Scientist: The target is the aminoacrylate peracid reductase RutC, from Pseudomonadota: MNAITRIESNPKLSRAVVHNGVAWFSGIVATDWSEDIAGQTRQVLARLDELLEGVGSNRSRILSAQIWMKDMVADFDRINEVWSQWFTPGETPARATSQVTFDEADIRLELIVVAAVKA
The starting binder is a nanobody, numbered sequentially along its chain: QVQLVESGGGLVQAGDSLRVSCAGSGFISPPLYMGWFRQAPGKEREFVASIGVFGVERYADSVRGRFTISRDNAESMMYLQMNSLKPEDTAVYYCAATGLGGGSYLEPEGYAYWGQGTQVTVSS

Structure prediction before any mutation:
């Protein structure tokens, strides 16, 4: 039975949980919500790089991504432009995209990632 | 409550080595990153080095090749081995650990927990 490693936990959640060479991250939002969808997506992806590196992973090792969006009609094409350019061709994760309601009105996306961790 | 306590600072001559330590307590789980920052008189706190929970290291350009960061998650310890010290390295050295929040891990804003600092003085 392999150990479950919990990273940066509080009573409600962990920043990351690692088990059997896979990392599950808590949701990622931008820190500056005054920016439009492209700006917020770039913040989220920059943060994701730092989180992945922290557990010995990288963007080419992402297995699964869920993008939760405030407004798919307004923002879907623009987020996809930023998203697709961030990956090396052929190295995109499995992805689902949904429209959701956020507690904070100015948040335009939250990203949920599962990634492989290098042994 | 998380506490970080630095030790091992002191006065040394240029060219000497010094090892500073950071003892952590109160962590329920290991932080994603731990790091060292330093602050010289009249200057802003600046990044020195960081180490991820699984050992990935980063260094400021001014210390790369001279300083080595290490981390022992089981003992909640972090170390900075400082070799070939220069007078420009004179500063209070702070250990820091990440928590839930935002901000880049190369900046002080990315760190939730801080020690009180240990003075390193390098005389010429």
């Amino acid at each position: 039975m392999n150990a479950i490693t919990r990273i940066e936990s509080n009573p409600k959640l962990s920043r990351a949980v690692v088990h059997n060479g896979v990392a599950w991250f808590s949701g990622i939002v931008a820190t500056d919500w005054s920016e439009d969808i492209a700006g917020q997506t770039r913040q989220v992806l920059a943060r994701l790089d730092e989180l992945l590196e922290g557990v010995g992973s990288n963007r080419s090792r992402i297995l699964s991504a869920q993008i939760w969006m405030k407004d798919m009609v307004a923002d879907f094409d623009r987020i996809n432009e930023v998203w697709s350019q961030w990956f090396t061709p052929g190295e995109t994760p499995a992805r689902a995209t949904s429209q959701v309601t956020f507690d904070e009105a100015d948040i335009r996306l939250e990203l949920i990632v599962v990634a492989a961790v290098k042994a | 409550q998380v506490q970080l306590v630095e030790s091992g600072g002191g006065l040394v001559q240029a060219g000497d080595s010094l090892r500073v330590s950071c003892a952590g307590s109160g962590f329920i789980s290991p932080p994603l990153y731990m790091g060292w920052f330093r602050q010289a008189p009249g200057k802003e706190r600046e990044f020195v080095a960081s180490i991820g929970v699984f050992g990935v290291e980063r260094y400021a350009d001014s210390v790369r090749g001279r300083f080595t960061i290490s981390r022992d998650n089981a003992e909640s310890m972090m170390y900075l081995q400082m070799n070939s010290l220069k007078p420009e390295d004179t500063a209070v050295y702070y250990c820091a650990a990440t928590g839930l929040g935002g901000g880049s891990y190369l900046e002080p804003e990315g760190y939730a927990y801080w020690g009180q600092g240990t003075q390193v003085t390098v005389s010429s």
How does it sit?

Colleague: CDR1 follows the target's loop at Glu8 and Ser9, and its Leu32 lies between that region and a target helix carrying Arg47, Glu50, Glu53 and Gly54. CDR2 meets the helix's end, while CDR3 reaches the helix and the target's Arg15. Every structure and binding change here is a prediction, not a measurement.

Scientist: Our first template is that starting design. What does the mutation Leu32 to Glu do?

Colleague: It is predicted to weaken binding sharply, leaving no reliable pose. Leucine rests against the target's Ile7, Glu8, Leu51 and Gly54, and a negative charge probably suits neither the greasy residues nor the nearby acid.

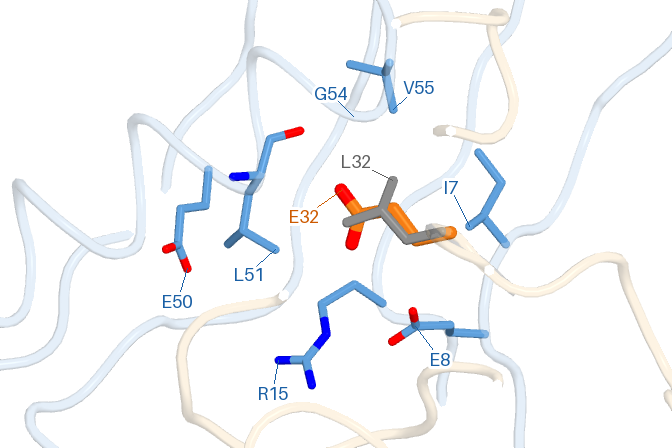
Leu32 to Glu overlaid on the earlier pose near Ile7, Glu8 and Leu51, with the old side chain gray, the new orange and target residues blue. Throughout, dashed lines are the polar contacts of just the one model drawn; some don't hold up in repeat predictions, and the text doesn't count them.

Scientist: And Tyr33 to Phe, next door?

Colleague: Predicted binding hardly moves. The hydrogen bonds to the target's Glu50 and Gly54 backbone disappear, but the ring lies against Glu53 and Gly54, suggesting the hydroxyl is dispensable.

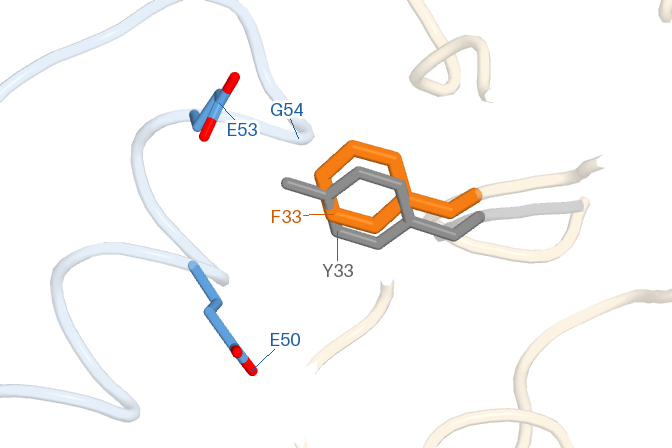
Tyr33 to Phe beside the target's Glu50, Glu53 and Gly54.

Scientist: What about Tyr105 to Arg, in CDR3?

Colleague: Binding is predicted to stay about level. Arginine gives up tyrosine's contacts with the target's Arg47 and Leu51, but still touches Glu50 and adds a backbone hydrogen bond to it. The changes may cancel.

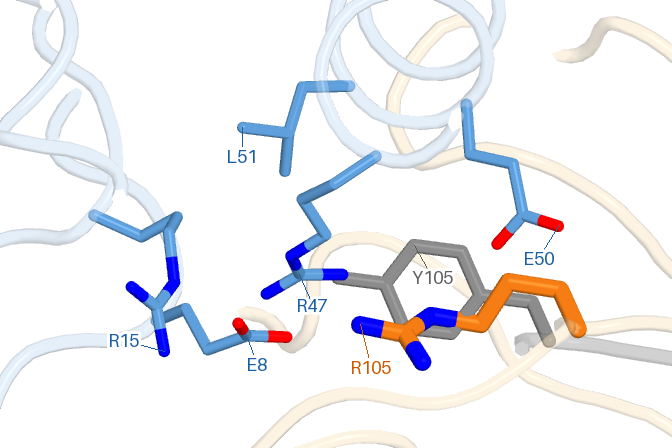
Tyr105 to Arg near the target's Arg47, Glu50 and Leu51.

Scientist: Leu100 to Trp, in the same loop?

Colleague: That is predicted to strengthen binding. Leucine only grazes the target, whereas tryptophan covers its Leu13, Ser14 and Arg15 and hydrogen-bonds to the Glu8 backbone. The broad ring, with its NH donor, seems to fill underused space. Trp100 joins the template.

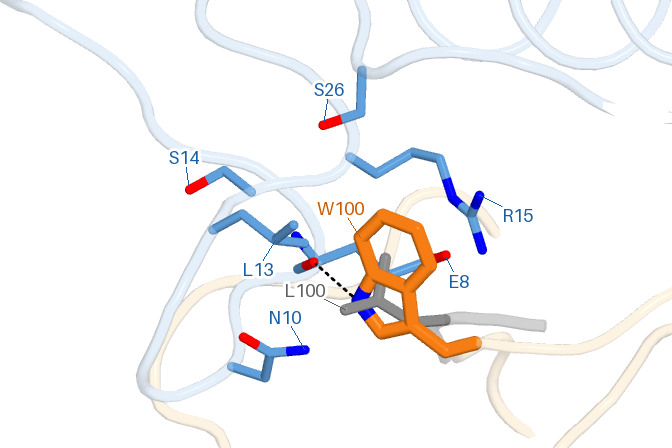
Leu100 to Trp among the target's Glu8, Leu13, Ser14 and Arg15.

Scientist: Now Leu32 to Met?

Colleague: This mutation is predicted to strengthen binding, and is carried forward. Methionine keeps the contacts with the target's Ile7, Leu51 and Gly54 and the backbone bond to Glu8, and also reaches Val55. Its longer, flexible chain probably fits this hydrophobic patch more closely. The binder's Tyr33 also gains a hydrogen bond to the target's Glu53.

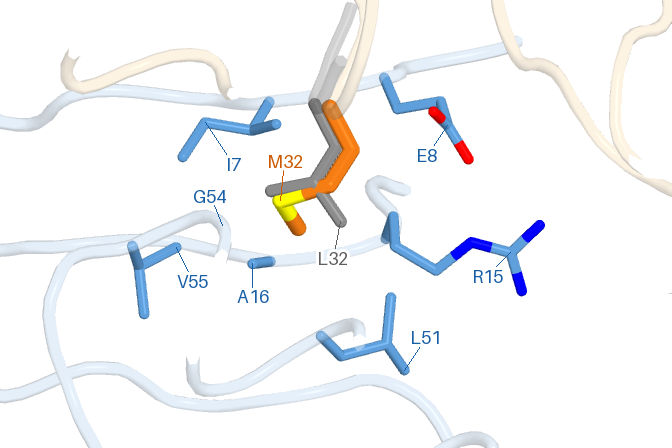
Leu32 to Met near the target's Ile7, Leu51, Gly54 and Val55.

Scientist: How does Tyr33 to Phe fare on this template?

Colleague: Predicted binding is essentially unchanged, so tyrosine stays. All the hydroxyl's bonds go, including the new one, while the ring remains on the target's Glu50 and Gly54.

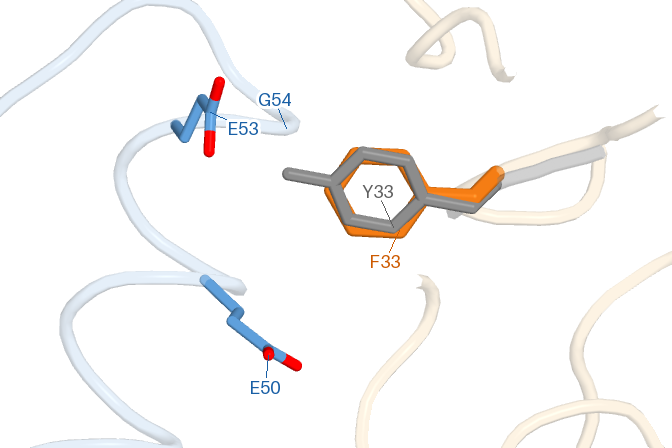
Tyr33 to Phe with the target's Glu50, Glu53 and Gly54.

Scientist: Gly52 to Ala, in CDR2?

Colleague: It makes little predicted difference and isn't kept. The added methyl turns a glancing contact with the target's Gly54 into a closer one, apparently too small a gain to matter alone.

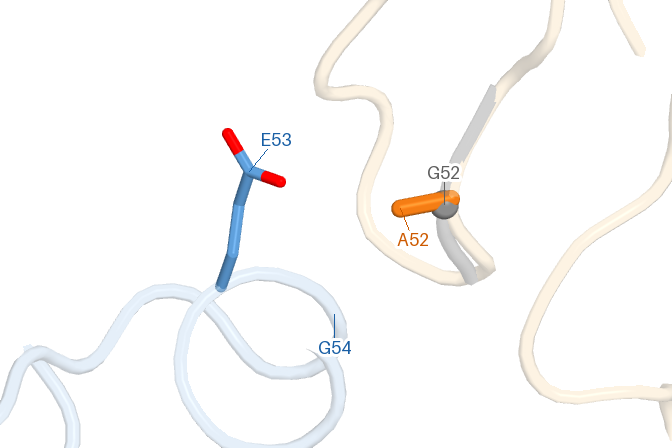
Gly52 to Ala beside the target's Glu53 and Gly54.

Scientist: Met32 to Phe?

Colleague: The step is predicted to weaken binding. The ring keeps methionine's partners and adds the target's Glu8, Arg15, Ala16 and Phe25, so lost packing doesn't explain it. A rigid, bulky side chain may crowd the site.

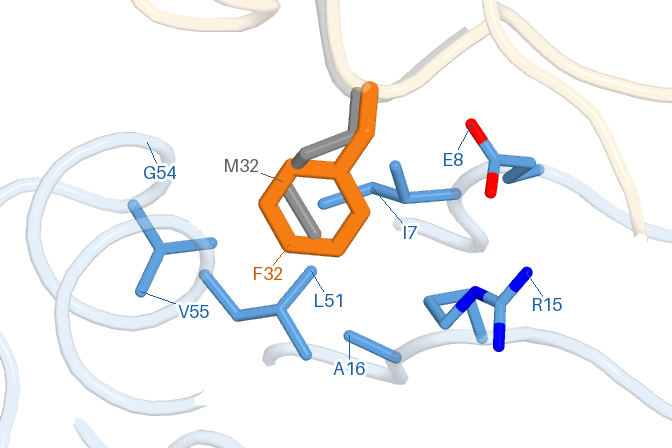
Met32 to Phe among the target's Ile7, Arg15, Ala16 and Leu51.

Scientist: Take Ile28 to Lys, Thr98 to Ala and Tyr105 to Arg together.

Colleague: They are predicted to weaken binding greatly. Lys28 abandons isoleucine's hold on the target's Ser9, Asn10 and Pro11, and Ala98 loses the hydrogen bond to Glu8. Arg105's salt bridges to Glu50 and Glu53 evidently don't compensate. Arginine was neutral on the starting design, which points toward the other mutations without singling one out.

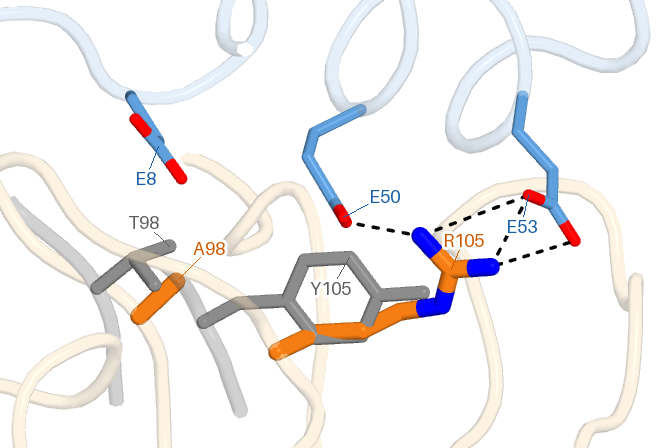
Tyr105 to Arg and Thr98 to Ala with the target's Glu8, Glu50 and Glu53.

Scientist: What happens with Tyr33 to Asn?

Colleague: It is predicted to weaken binding severely, and no dependable pose emerges. Since phenylalanine is tolerated, the likely loss is the ring lying over the target's Gly54, a flat spot that a short amide would cover poorly.

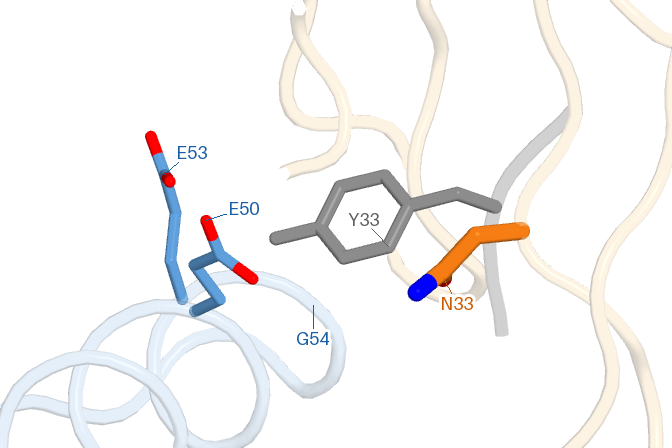
Tyr33 to Asn overlaid on the earlier pose, near the target's Glu50, Glu53 and Gly54.

Scientist: And Tyr105 to Lys?

Colleague: This one is predicted to weaken binding. Lysine still touches the target's Glu50 and replaces a hydrogen bond to Glu53 with a salt bridge, so the contacts give no clear reason. Perhaps the flat groups of tyrosine and arginine sit better here.

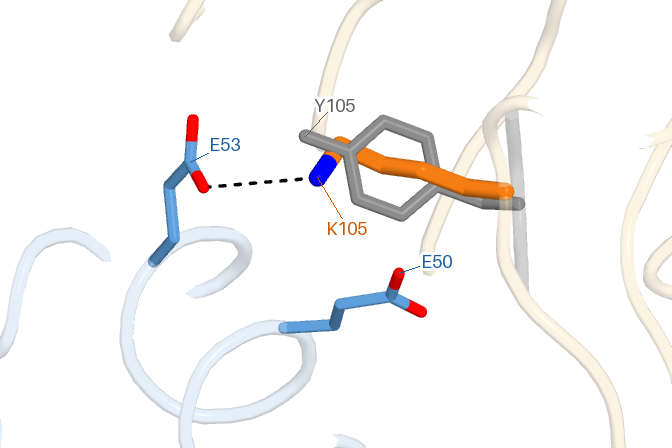
Tyr105 to Lys beside the target's Glu50 and Glu53.

Scientist: Thr98 to Tyr?

Colleague: The mutation is predicted to weaken binding. The hydrogen bond switches from the target's Glu8 to Glu50, while the binder's Gly99 loses its bond to Arg15 and Trp100 its contact with Asn10. The larger residue may displace CDR3.

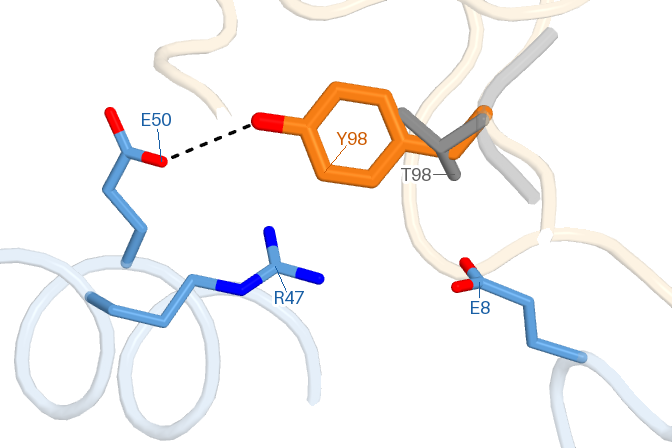
Thr98 to Tyr near the target's Glu8, Arg47 and Glu50.

Scientist: How about Ser29 to Gly, Met32 to Leu and Arg58 to Lys?

Colleague: Together they are predicted to weaken binding. Glycine forfeits serine's hydrogen bonds to the target's Arg6, Glu8 and Ser9, and leucine no longer reaches Val55. Lys58 preserves the salt bridge to Glu53. Reversing the earlier methionine gain probably contributes, but the other effects can't be separated.

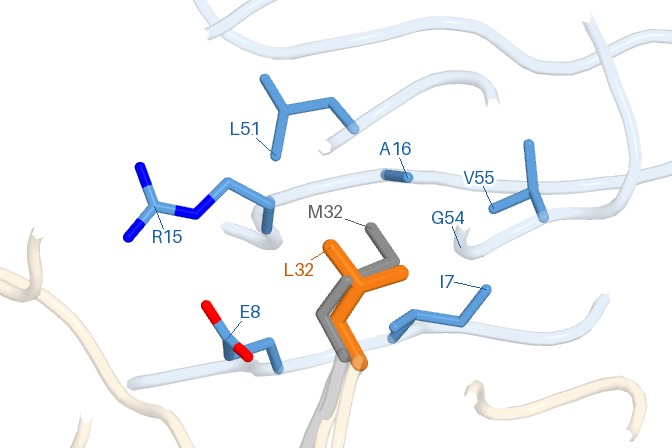
Met32 to Leu near the target's Ile7, Leu51 and Val55.

Scientist: And Tyr33 to Phe, Gly52 to Ala and Arg58 to Lys?

Colleague: The combination is predicted to strengthen binding, and all three enter the template. Phe33 sheds the hydroxyl's bonds but stays on the target's Glu50 and Gly54, Ala52 settles against Gly54, and Lys58 keeps the Glu53 salt bridge. The first two were neutral separately and lysine never appears alone, so the source of the gain is unclear.

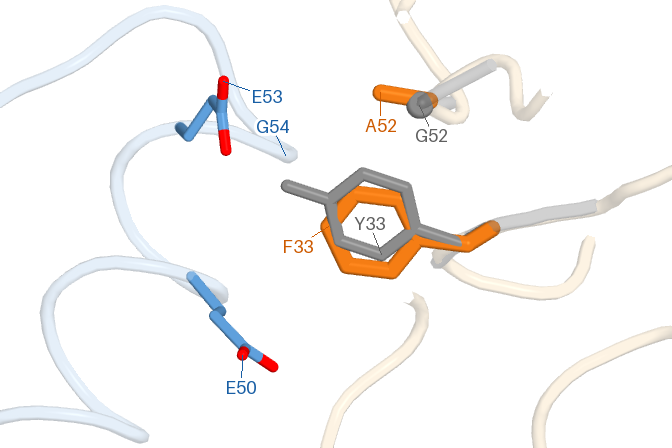
Tyr33 to Phe and Gly52 to Ala by the target's Glu50, Glu53 and Gly54.

Scientist: Ser29 to Lys, Ser104 to His and Tyr105 to Glu?

Colleague: That set is predicted to weaken binding drastically, with no trustworthy pose. It removes Ser29's hydrogen bonds to the target's loop and Ser104's to Glu50, and would put an acid near Glu50 and Glu53. Any of these could contribute.

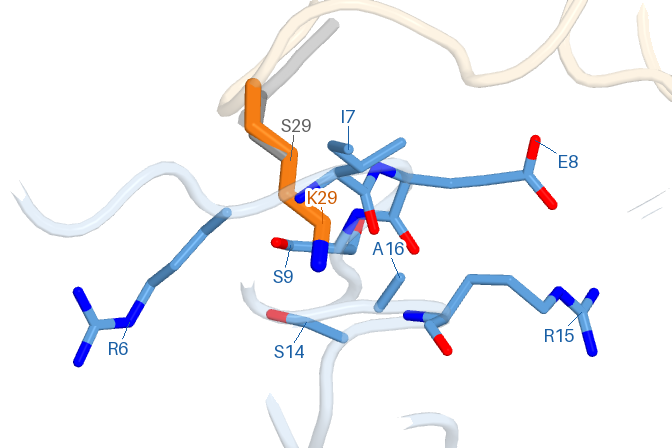
Ser29 to Lys overlaid on the earlier pose, near the target's Arg6, Glu8 and Ser9.

Scientist: What does Gly99 to Asp do?

Colleague: It is predicted to weaken binding by a large margin. Glycine's backbone bond to the target's Arg15 is lost, and the new carboxylate sits close to Glu8, where like charges probably repel.

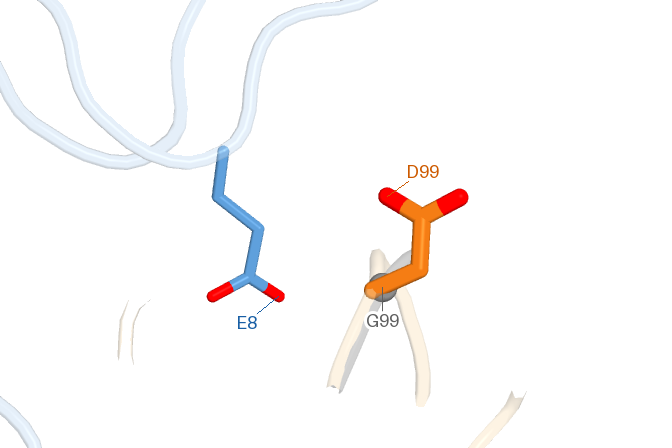
Gly99 to Asp beside the target's Glu8.

Scientist: Ser29 to Tyr, Gly103 to Gln and Tyr105 to Lys?

Colleague: These are predicted to weaken binding heavily. Tyr29 touches the target's Arg6 and Ser9 without serine's hydrogen bonds, and the binder's Ile28 loses its contacts. Gln103 gains the target's Thr31 and a backbone bond to Arg47, while Lys105 pairs with Glu53 but leaves Glu50. Lysine was unfavorable alone earlier, though the blame here can't be apportioned.

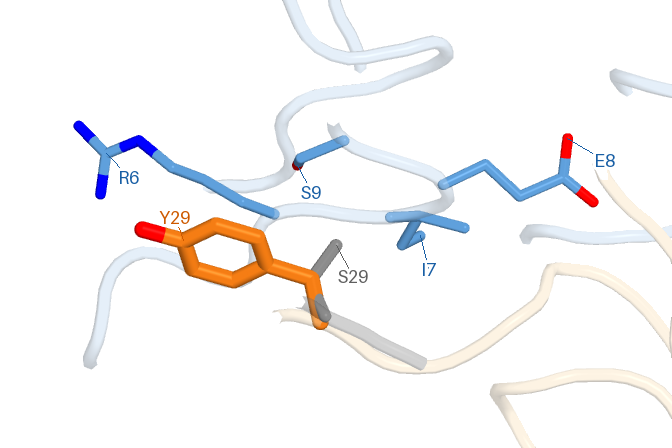
Ser29 to Tyr near the target's Arg6, Ile7, Glu8 and Ser9.

Scientist: Which design comes out best overall?

Colleague: The one with Met32, Phe33, Ala52, Lys58 and Trp100, which has a confidently modelled interface and is predicted to bind far more strongly than the start: QVQLVESGGGLVQAGDSLRVSCAGSGFISPPMFMGWFRQAPGKEREFVASIAVFGVEKYADSVRGRFTISRDNAESMMYLQMNSLKPEDTAVYYCAATGWGGGSYLEPEGYAYWGQGTQVTVSS

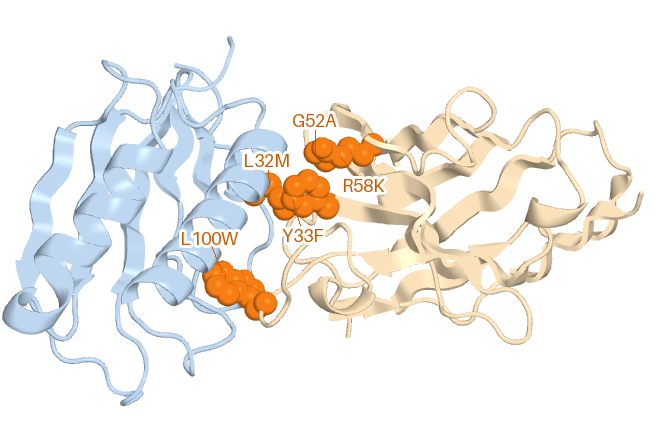
The final complex, with the target pale blue, the binder pale orange and side chains differing from the start as orange spheres.

Scientist: So what does this target want from a binder?

Colleague: The predictions favor well-fitted hydrophobic contacts: flexible methionine at binder position 32 against the target's Ile7, Leu51 and Val55, an aromatic ring at 33 over Gly54, and tryptophan at 100 across Leu13 to Arg15. The best design also has alanine at 52 and lysine at 58 facing the target's Glu53, supported only in combination with Phe33.

They favor keeping the binder's small Thr98 and Gly99, which bond to the target's Glu8 and Arg15, and Tyr105 on the helix. Ile28, Ser29 and Ser104 look worth keeping too, though they changed only in groups. The choices they disfavor are acids near the target's Glu8, bulky rings at binder positions 32 and 98, a short polar residue at 33 and lysine at 105. Extra contacts or salt bridges alone don't ensure stronger predicted binding.